# A nanobody against NACHT, LRR and PYD domains-containing protein 2

The binder, a nanobody of 114 residues, covers a patch of strands, loops and helix on NACHT, LRR and PYD domains-containing protein 2 (NLRP2), where hydrophobic side chains lie among charged and polar ones. All structures and outcomes here are computed, and none is measured in an assay.

Target sequence: RTHRFRLAFFLWLISRLWNCDITSDGCCSLAKLLQEKSSLSCLDLGLNHIGVTGVKVLCEALSKPLCNLRCLWLWGCSIPPFSCEDLCSALSCNQSLLTLDLGQNPLGSSGVKMLFKTLTRPGTLQTLRLKIDDFNDELHKLLEEIEENNPQLIIDTEKHDPWKKRPSSHDFMI

Starting binder: DVQLQESGGGLVQAGGSLRLSCAASGSIFDLNYIGWWRQAPGKEREFVARIKNGRKPNLADSVKGRFTISIDSAENTLALQMNRLKPEDTAVYYCFAYDGVEYWGQGTQVTVSS

A model of the two together, with the target as the first chain:
């Protein structure tokens, strides 16, 4: 597959594991790789039922200082609202992640609120995709604060469109 | 597939001005986010400014009051007016757009001499 060339000084390594029947046990192995193999830049786990344990171990790996992961796709992974607690902890600590795709996950109002509150602090994330079913006044206020403190951050509130293809790891950085 | 092409870079003395333009292959109004990033040698890319359709522009603190981002609807271009330039503004400037996928231009060099 075509590699995206991100500026003349880097080759990004991308692991494409979407729709590969990856479970929480697979995520434990991937988490170890992320902590020990700093050359992996992007991980696409879309359409895998990784479970709450899978999300937790990946988030723990993201929190490690040696983690250099730039992009993580968890599109359509059935991530429930309370897994956003682990995601928020990771986002508070991680300084390498630029893209996080949580599209087509049932994060719920409580999960989205948790994420938005975490993101009101300045950070390094550049793109966040997630599904929001109810964009209420509280979320609008939080979004304004996020944009003020993180002008680089694009929050893509994915609308349900069954005809729109999800972004893949090869669609970025061309 | 959106194609972005920057122009207007060059060499300028400190205190001077430059105007960058970015042409898009489709309607610029169809892009939800469009803006500018820059990268100095040996550094990570840095956000400069963005404009979202129907919203006020966002600029990095380091360029507020000196840079202005605007859309020229008649020419279908994104512009970055850069005033009171400093040597620290020396970088390759990239046009950037997002509509579910990231689009990047090839970049234009801006060099500010003391």
């Amino acid at each position: 597959r075509t590699h995206r060339f991100r500026l003349a000084f880097f080759l990004w390594l991308i692991s494409r594991l979407w729709n590969c029947d990856i479970t929480s046990d697979g995520c434990c192995s991937l988490a170890k790789l992320l902590q020990e193999k700093s050359s992996l830049s992007c991980l696409d786990l879309g359409l895998n039922h990784i479970g709450v344990t899978g999300v937790k171990v990946l988030c723990e790996a993201l929190s490690k200082p040696l983690c250099n992961l730039r992009c993580l796709w968890l599109w359509g992974c059935s991530i429930p609202p309370f897994s956003c607690e682990d995601l928020c902890s990771a986002l508070s600590c991680n300084q390498s992640l630029l893209t996080l795709d949580l599209g087509q996950n049932p994060l719920g109002s409580s999960g989205v609120k948790m994420l938005f509150k975490t993101l009101t602090r300045p950070g390094t994330l550049q793109t966040l995709r997630l599904k929001i079913d109810d964009f209420n006044d509280e979320l609008h206020k939080l979004l304004e604060e996020i944009e003020e403190n993180n002008p680089q951050l694009i929050i893509d509130t994915e609308k349900h469109d069954p005809w729109k293809k999800r972004p893949s790891s090869h669609d970025f950085m061309i | 597939d959106v194609q972005l092409q920057e122009s207007g870079g060059g060499l300028v003395q400190a205190g001077g001005s430059l105007r960058l333009s970015c042409a898009a292959s489709g309607s610029i109004f169809d892009l939800n986010y469009i803006g500018w990033w820059r990268q100095a040698p040996g550094k990570e890319r840095e956000f400069v400014a963005r404009i979202k359709n129907g919203r006020k522009p966002n600029l990095a603190d380091s360029v507020k009051g000196r840079f202005t981002i605007s859309i020229d609807s008649a020419e279908n271009t994104l512009a970055l007016q850069m005033n009171r330039l400093k040597p620290e503004d020396t970088a390759v400037y990239y046009c950037f757009a997002y509509d579910g996928v990231e689009y990047w231009g090839q970049g234009t060099q801006v060099t500010v001499s003391s």

Residues are numbered sequentially along each chain, without an antibody numbering scheme. In the starting model, the binder's Y33, F96 and Y98 surround the target's I154, and Y98 also hydrogen-bonds to D156. The binder's F47 and N58 rest on the target's P151, while its R50 hydrogen-bonds to the backbone of P151 and L153.

Each step is compared with the parent sequence, the best design up to that point. Substitutions always refer to the binder.

## Step 1: Y33F and Y98F

The model's output for Y33F with Y98F is greatly impaired binding. In the parent sequence, Y33 (CDR1) and Y98 (CDR3) both contact the target's I154, and Y98 also reaches T127 and D156. Phenylalanine keeps the rings but lacks the hydroxyls, and no reliable complex emerges. Losing the hydrogen bond to D156 is a plausible cause, although either substitution could be responsible.

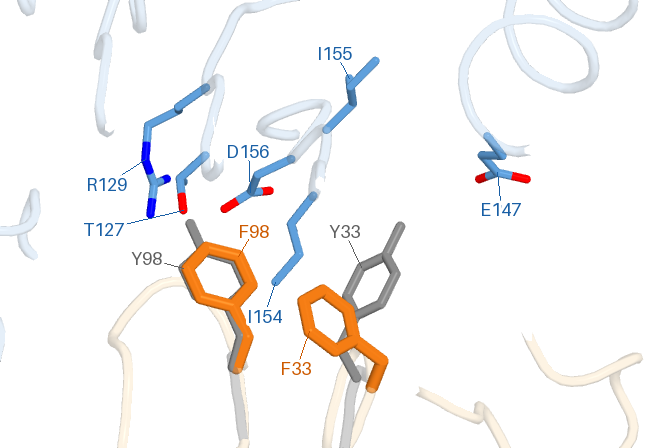
Y33F and Y98F, overlaid on the parent pose near the target's E147, I154 and D156, with old side chains gray, new ones orange and target residues blue. Throughout, dashed lines are the polar contacts of just the one model drawn; the text goes by what most predictions agree on, which may be fewer bonds.

## Step 2: N32Q and L59F

N32Q and L59F leave the nanobody a stronger predicted binder. N32 in CDR1 has no stable contact, whereas the longer glutamine just reaches the target's D156. Position 59 in CDR2 grazes the target's P151 as either residue. Such light contacts do little to explain the gain. Both substitutions enter the parent sequence.

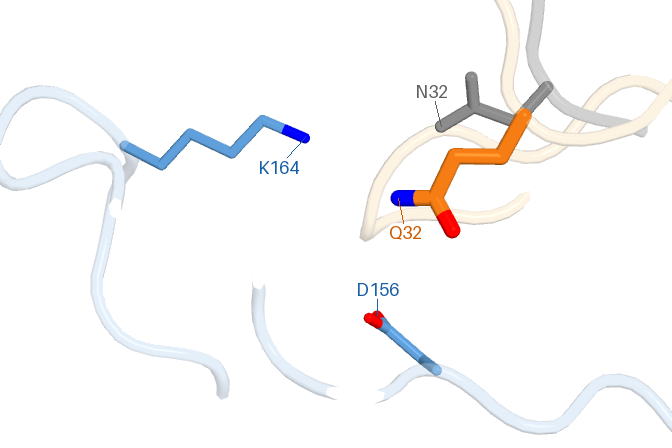
N32Q beside the target's D156 and K164.

## Step 3: Y33H and F59L

Y33H and F59L have a roughly neutral influence on predicted binding. Histidine keeps the contact with the target's I154 but loses the hydrogen bond that Y33 makes to E147 in this parent model. The restored leucine still brushes P151. Unless the two effects cancel, a smaller polar ring seems adequate at 33. Neither substitution is kept.

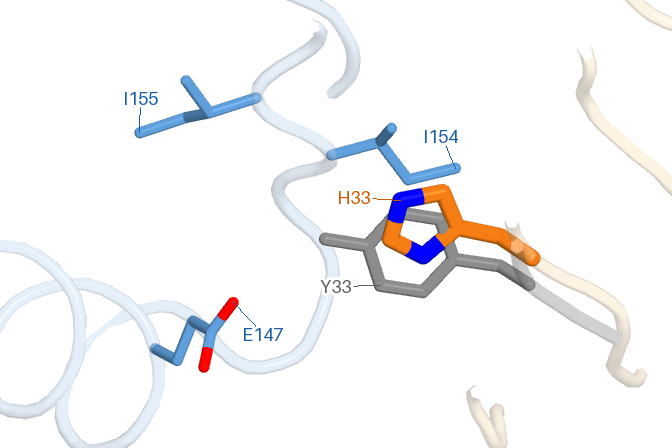
Y33H with the target's E147, I154 and I155.

## Step 4: R55I and V101I

R55I with V101I is computed to be favorable for binding. In CDR2, isoleucine gives up the salt bridge from R55 to the target's E147, but the binder's K56 forms one instead. In CDR3, residue 101 exchanges contact with the target's D171 for contact with P167, whose nonpolar ring suits isoleucine. The credit cannot be divided, and both are carried forward.

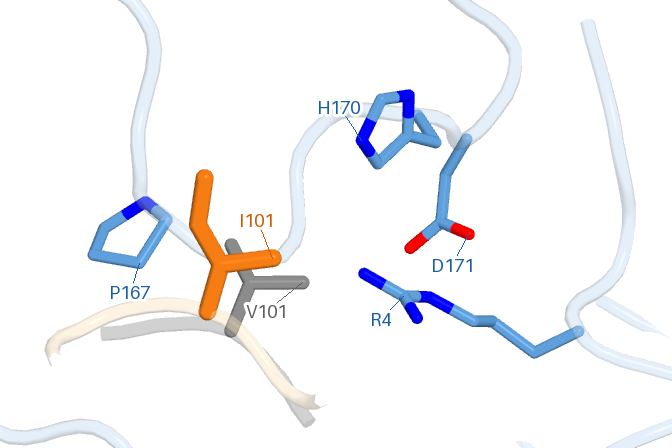
V101I near the target's P167, H170 and D171.

## Step 5: N58Q and G100R

With N58Q and G100R, the binder is predicted to hold the target far less firmly. N58 in CDR2 lies against the target's P151, while glutamine only skims E147. Arginine at 100 in CDR3 makes marginal contacts with the target's R129, D156 and K165, so it may bring unwelcome bulk and charge near two basic residues. The binder shifts, and its E44 loses a salt bridge to the target's R70. The parent sequence stands.

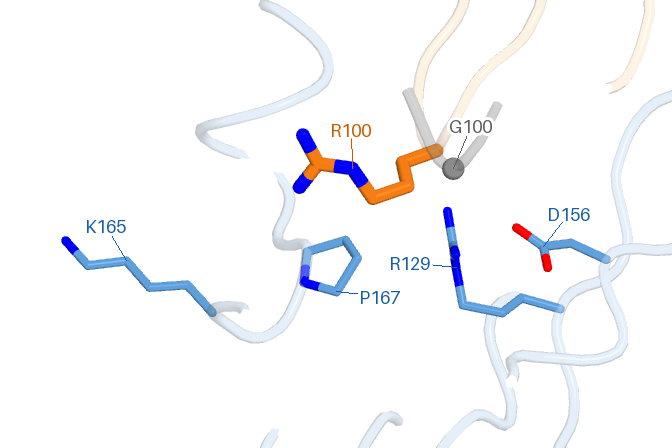
G100R among the target's R129, D156, K165 and P167.

## Step 6: Y33M

After Y33M, the modelled binder likely binds much more loosely. Methionine contacts the target's I154 as tyrosine does, yet the binder changes position. Since histidine appears to be tolerated, a flat ring with a polar group may seat this position better than a flexible nonpolar chain. Y33 stays.

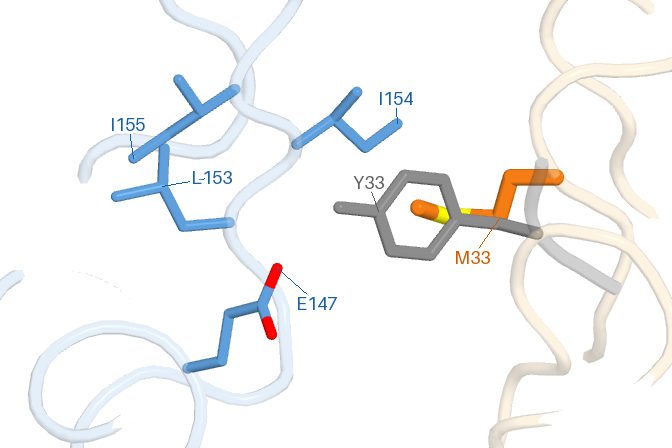
Y33M with the target's E147, L153, I154 and I155.

## Step 7: Q32V

The model's output for Q32V is impaired binding. The faint contact between glutamine and the target's D156 disappears, and the pose moves. A short, branched side chain may lack the reach and polarity that suit this acidic neighbor, or it may alter the shape of CDR1. Q32 is retained.

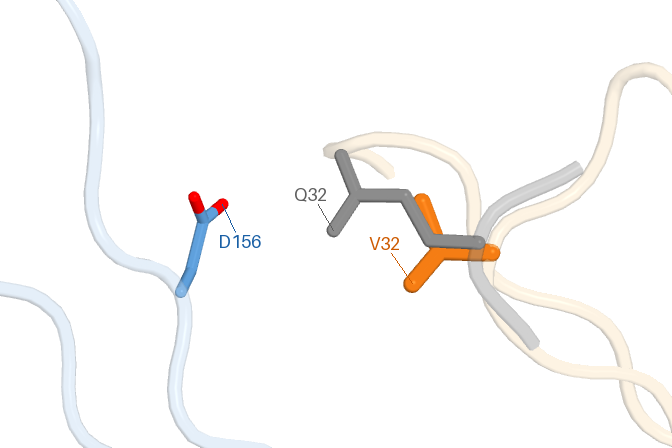
Q32V beside the target's D156.

## Step 8: Y98H and I101T

Y98H and I101T leave the nanobody a far weaker predicted binder. In the parent sequence, Y98 hydrogen-bonds to the target's R129 and D156 and lies against I154, while I101 meets P167. The variant has no dependable pose. Histidine may be too short to replace tyrosine's hydrogen bonds, and threonine offers less nonpolar surface. Both are discarded.

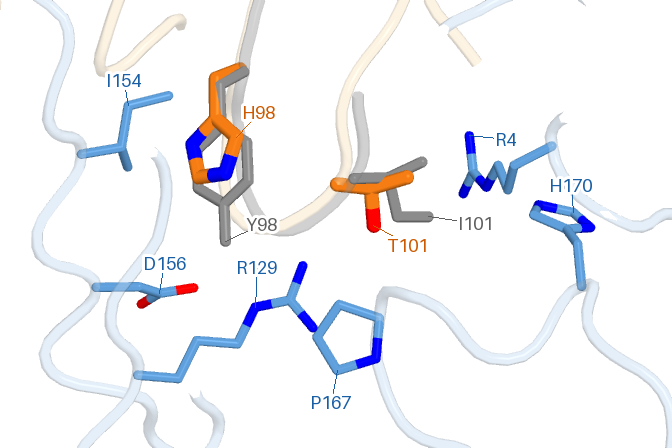
Y98H and I101T, overlaid on the parent pose near the target's R129, I154, D156 and P167.

## Step 9: N58L and F96P

N58L and F96P strongly disfavor binding in the model. The parent's N58 contacts the target's P151 and its F96 contacts I154, but the variant cannot be placed with confidence. Proline removes an aromatic ring and a backbone hydrogen-bond donor at the base of CDR3, which could distort the loop. Leucine's share is unknown, and neither is kept.

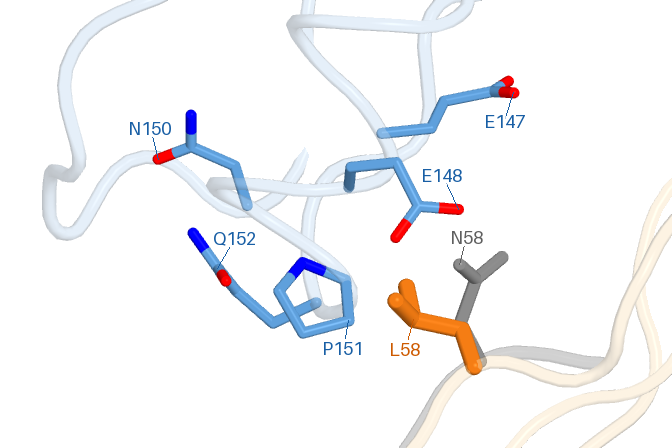
N58L, overlaid on the parent pose near the target's E147, P151 and Q152.

## Step 10: Y33N and R50P

Y33N with R50P is predicted to be highly unfavorable for binding. Asparagine removes the ring that covers the target's I154. Proline in CDR2 cannot reproduce the hydrogen bonds from R50 to the backbone of the target's P151 and L153. Either loss could explain why no credible complex forms. The parent sequence is unchanged.

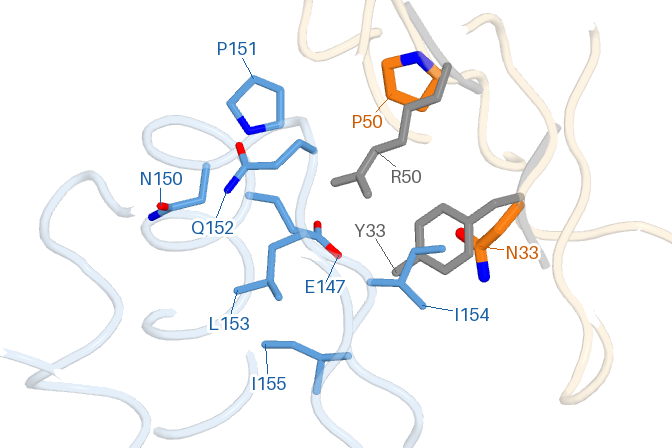
R50P and Y33N, overlaid on the parent pose near the target's P151, L153 and I154.

## Step 11: K52Q and I101D

With K52Q and I101D, the binder is expected to hold the target much less firmly. K52 in CDR2 forms a salt bridge with the target's E147, which neutral glutamine cannot do. Aspartate puts a charge where isoleucine meets the target's P167. Both may contribute to the uncertain pose, and both are dropped.

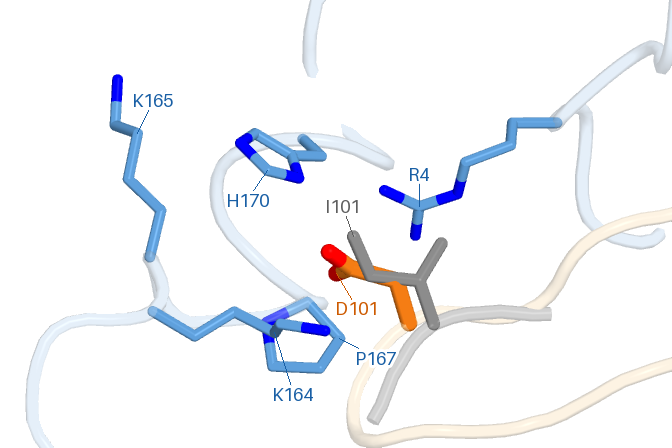
I101D near the target's R4, K164, K165 and P167.

## Step 12: R50Y and I101W

After R50Y and I101W, the modelled binder likely binds far more loosely. No reliable pose remains. Tyrosine is probably a poor replacement for arginine's multiple donors along the target's P151 and L153 backbone, and tryptophan may crowd the space by P167. Neither is adopted.

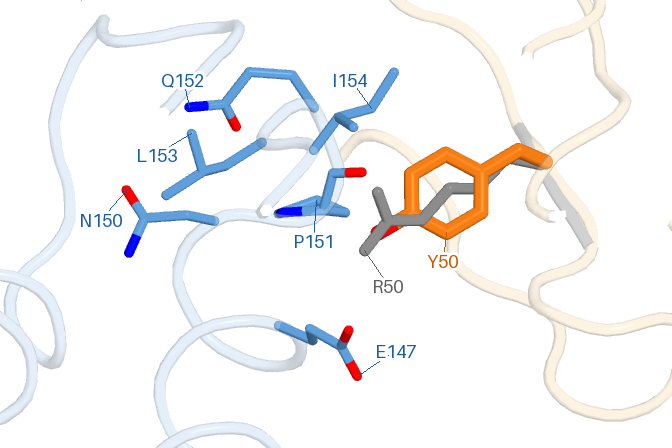
R50Y, overlaid on the parent pose near the target's P151, Q152 and L153.

## Step 13: K52Y and I101L

The model's output for K52Y with I101L is severely impaired binding. The parent's contacts with the target's E147 and P167 give way to an unresolved pose. Leucine is a mild change, so suspicion falls on the charge lost at 52, as in step 11. However, both steps also alter 101, where isoleucine's shape may matter. The parent sequence stands.

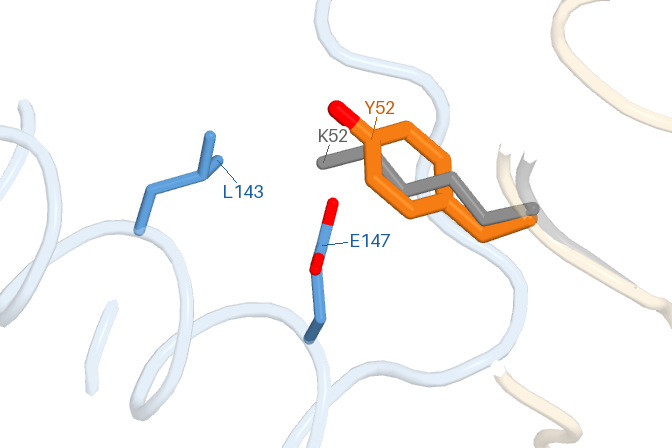
K52Y, overlaid on the parent pose near the target's L143 and E147.

## Step 14: E102W

E102W leaves the nanobody a stronger predicted binder. Glutamate at this CDR3 position only grazes the target's T127, whereas tryptophan hydrogen-bonds to it and packs against I154. The indole probably helps by offering a donor and a broad nonpolar face together, even though the binder's F96 loses its own contact with I154. E102W joins the parent sequence.

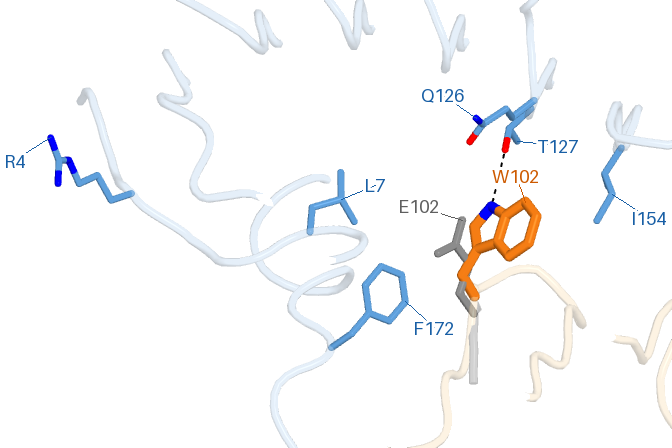
E102W with the target's Q126, T127, I154 and F172.

## Step 15: L31I and N58S

L31I and N58S have an approximately neutral influence on computed binding. Residue 31 in CDR1 makes no lasting contact in either form. Serine touches the target's P151 more lightly than asparagine, while the binder's Y98 and I101 gain contacts with the target's T127 and D171, respectively, perhaps in compensation. Neither substitution is kept.

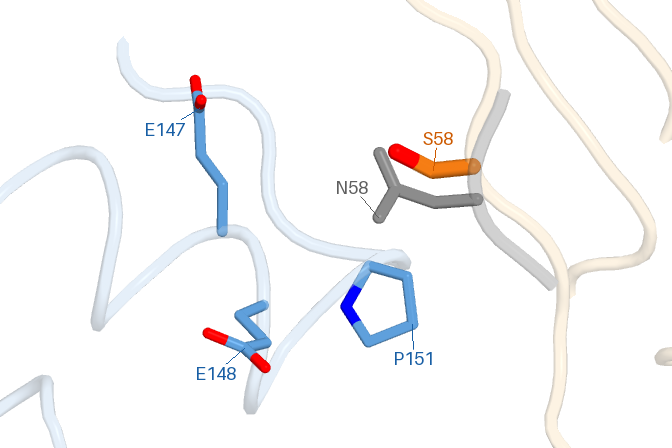
N58S near the target's E147, E148 and P151.

## The resulting design

The best design is that of step 14, carrying N32Q, R55I, L59F, V101I and E102W. Its interface is modelled with confidence, and its predicted binding is far better than that of the starting binder.

Final binder: DVQLQESGGGLVQAGGSLRLSCAASGSIFDLQYIGWWRQAPGKEREFVARIKNGIKPNFADSVKGRFTISIDSAENTLALQMNRLKPEDTAVYYCFAYDGIWYWGQGTQVTVSS

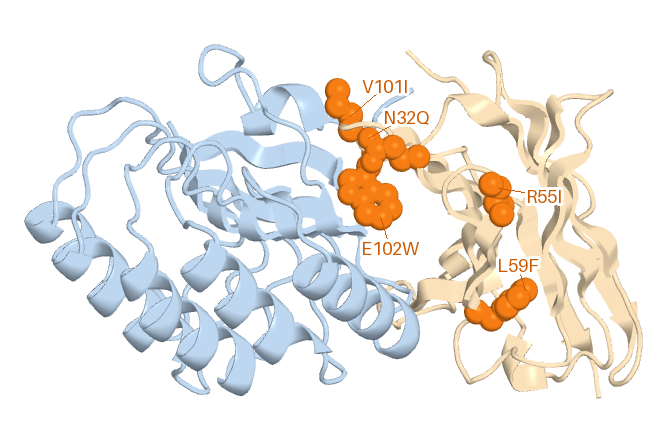
The final complex, with the target pale blue, the binder pale orange and side chains that differ from the start as orange spheres.

## What the target wants from a binder

The predictions favor aromatic side chains with polar groups around the target's I154. The binder's Y33 also bonds to E147, Y98 to R129 and D156, and W102 to T127. The only improvement traced to a single substitution is tryptophan at 102.

The favored design also keeps arginine at 50 for the target's P151 and L153 backbone, lysine at 52 for E147, glutamine at 32 and isoleucine at 101. Small residues appear to suit the binder's positions 58 and 100, with asparagine or serine beside the target's P151 and a glycine whose backbone bonds to R129. The framework completes the interface, though its role is untested by substitution: W37 and R45 meet the target's Q126, F47 covers P151 and Q152, and E44 pairs with R70.

The predictions argue most directly against methionine at 33 and valine at 32. Paired substitutions give less certain warnings against replacing Y98, removing the charge at 50 or 52, placing proline at 50 or 96, putting arginine at 100, and making 101 polar or very bulky.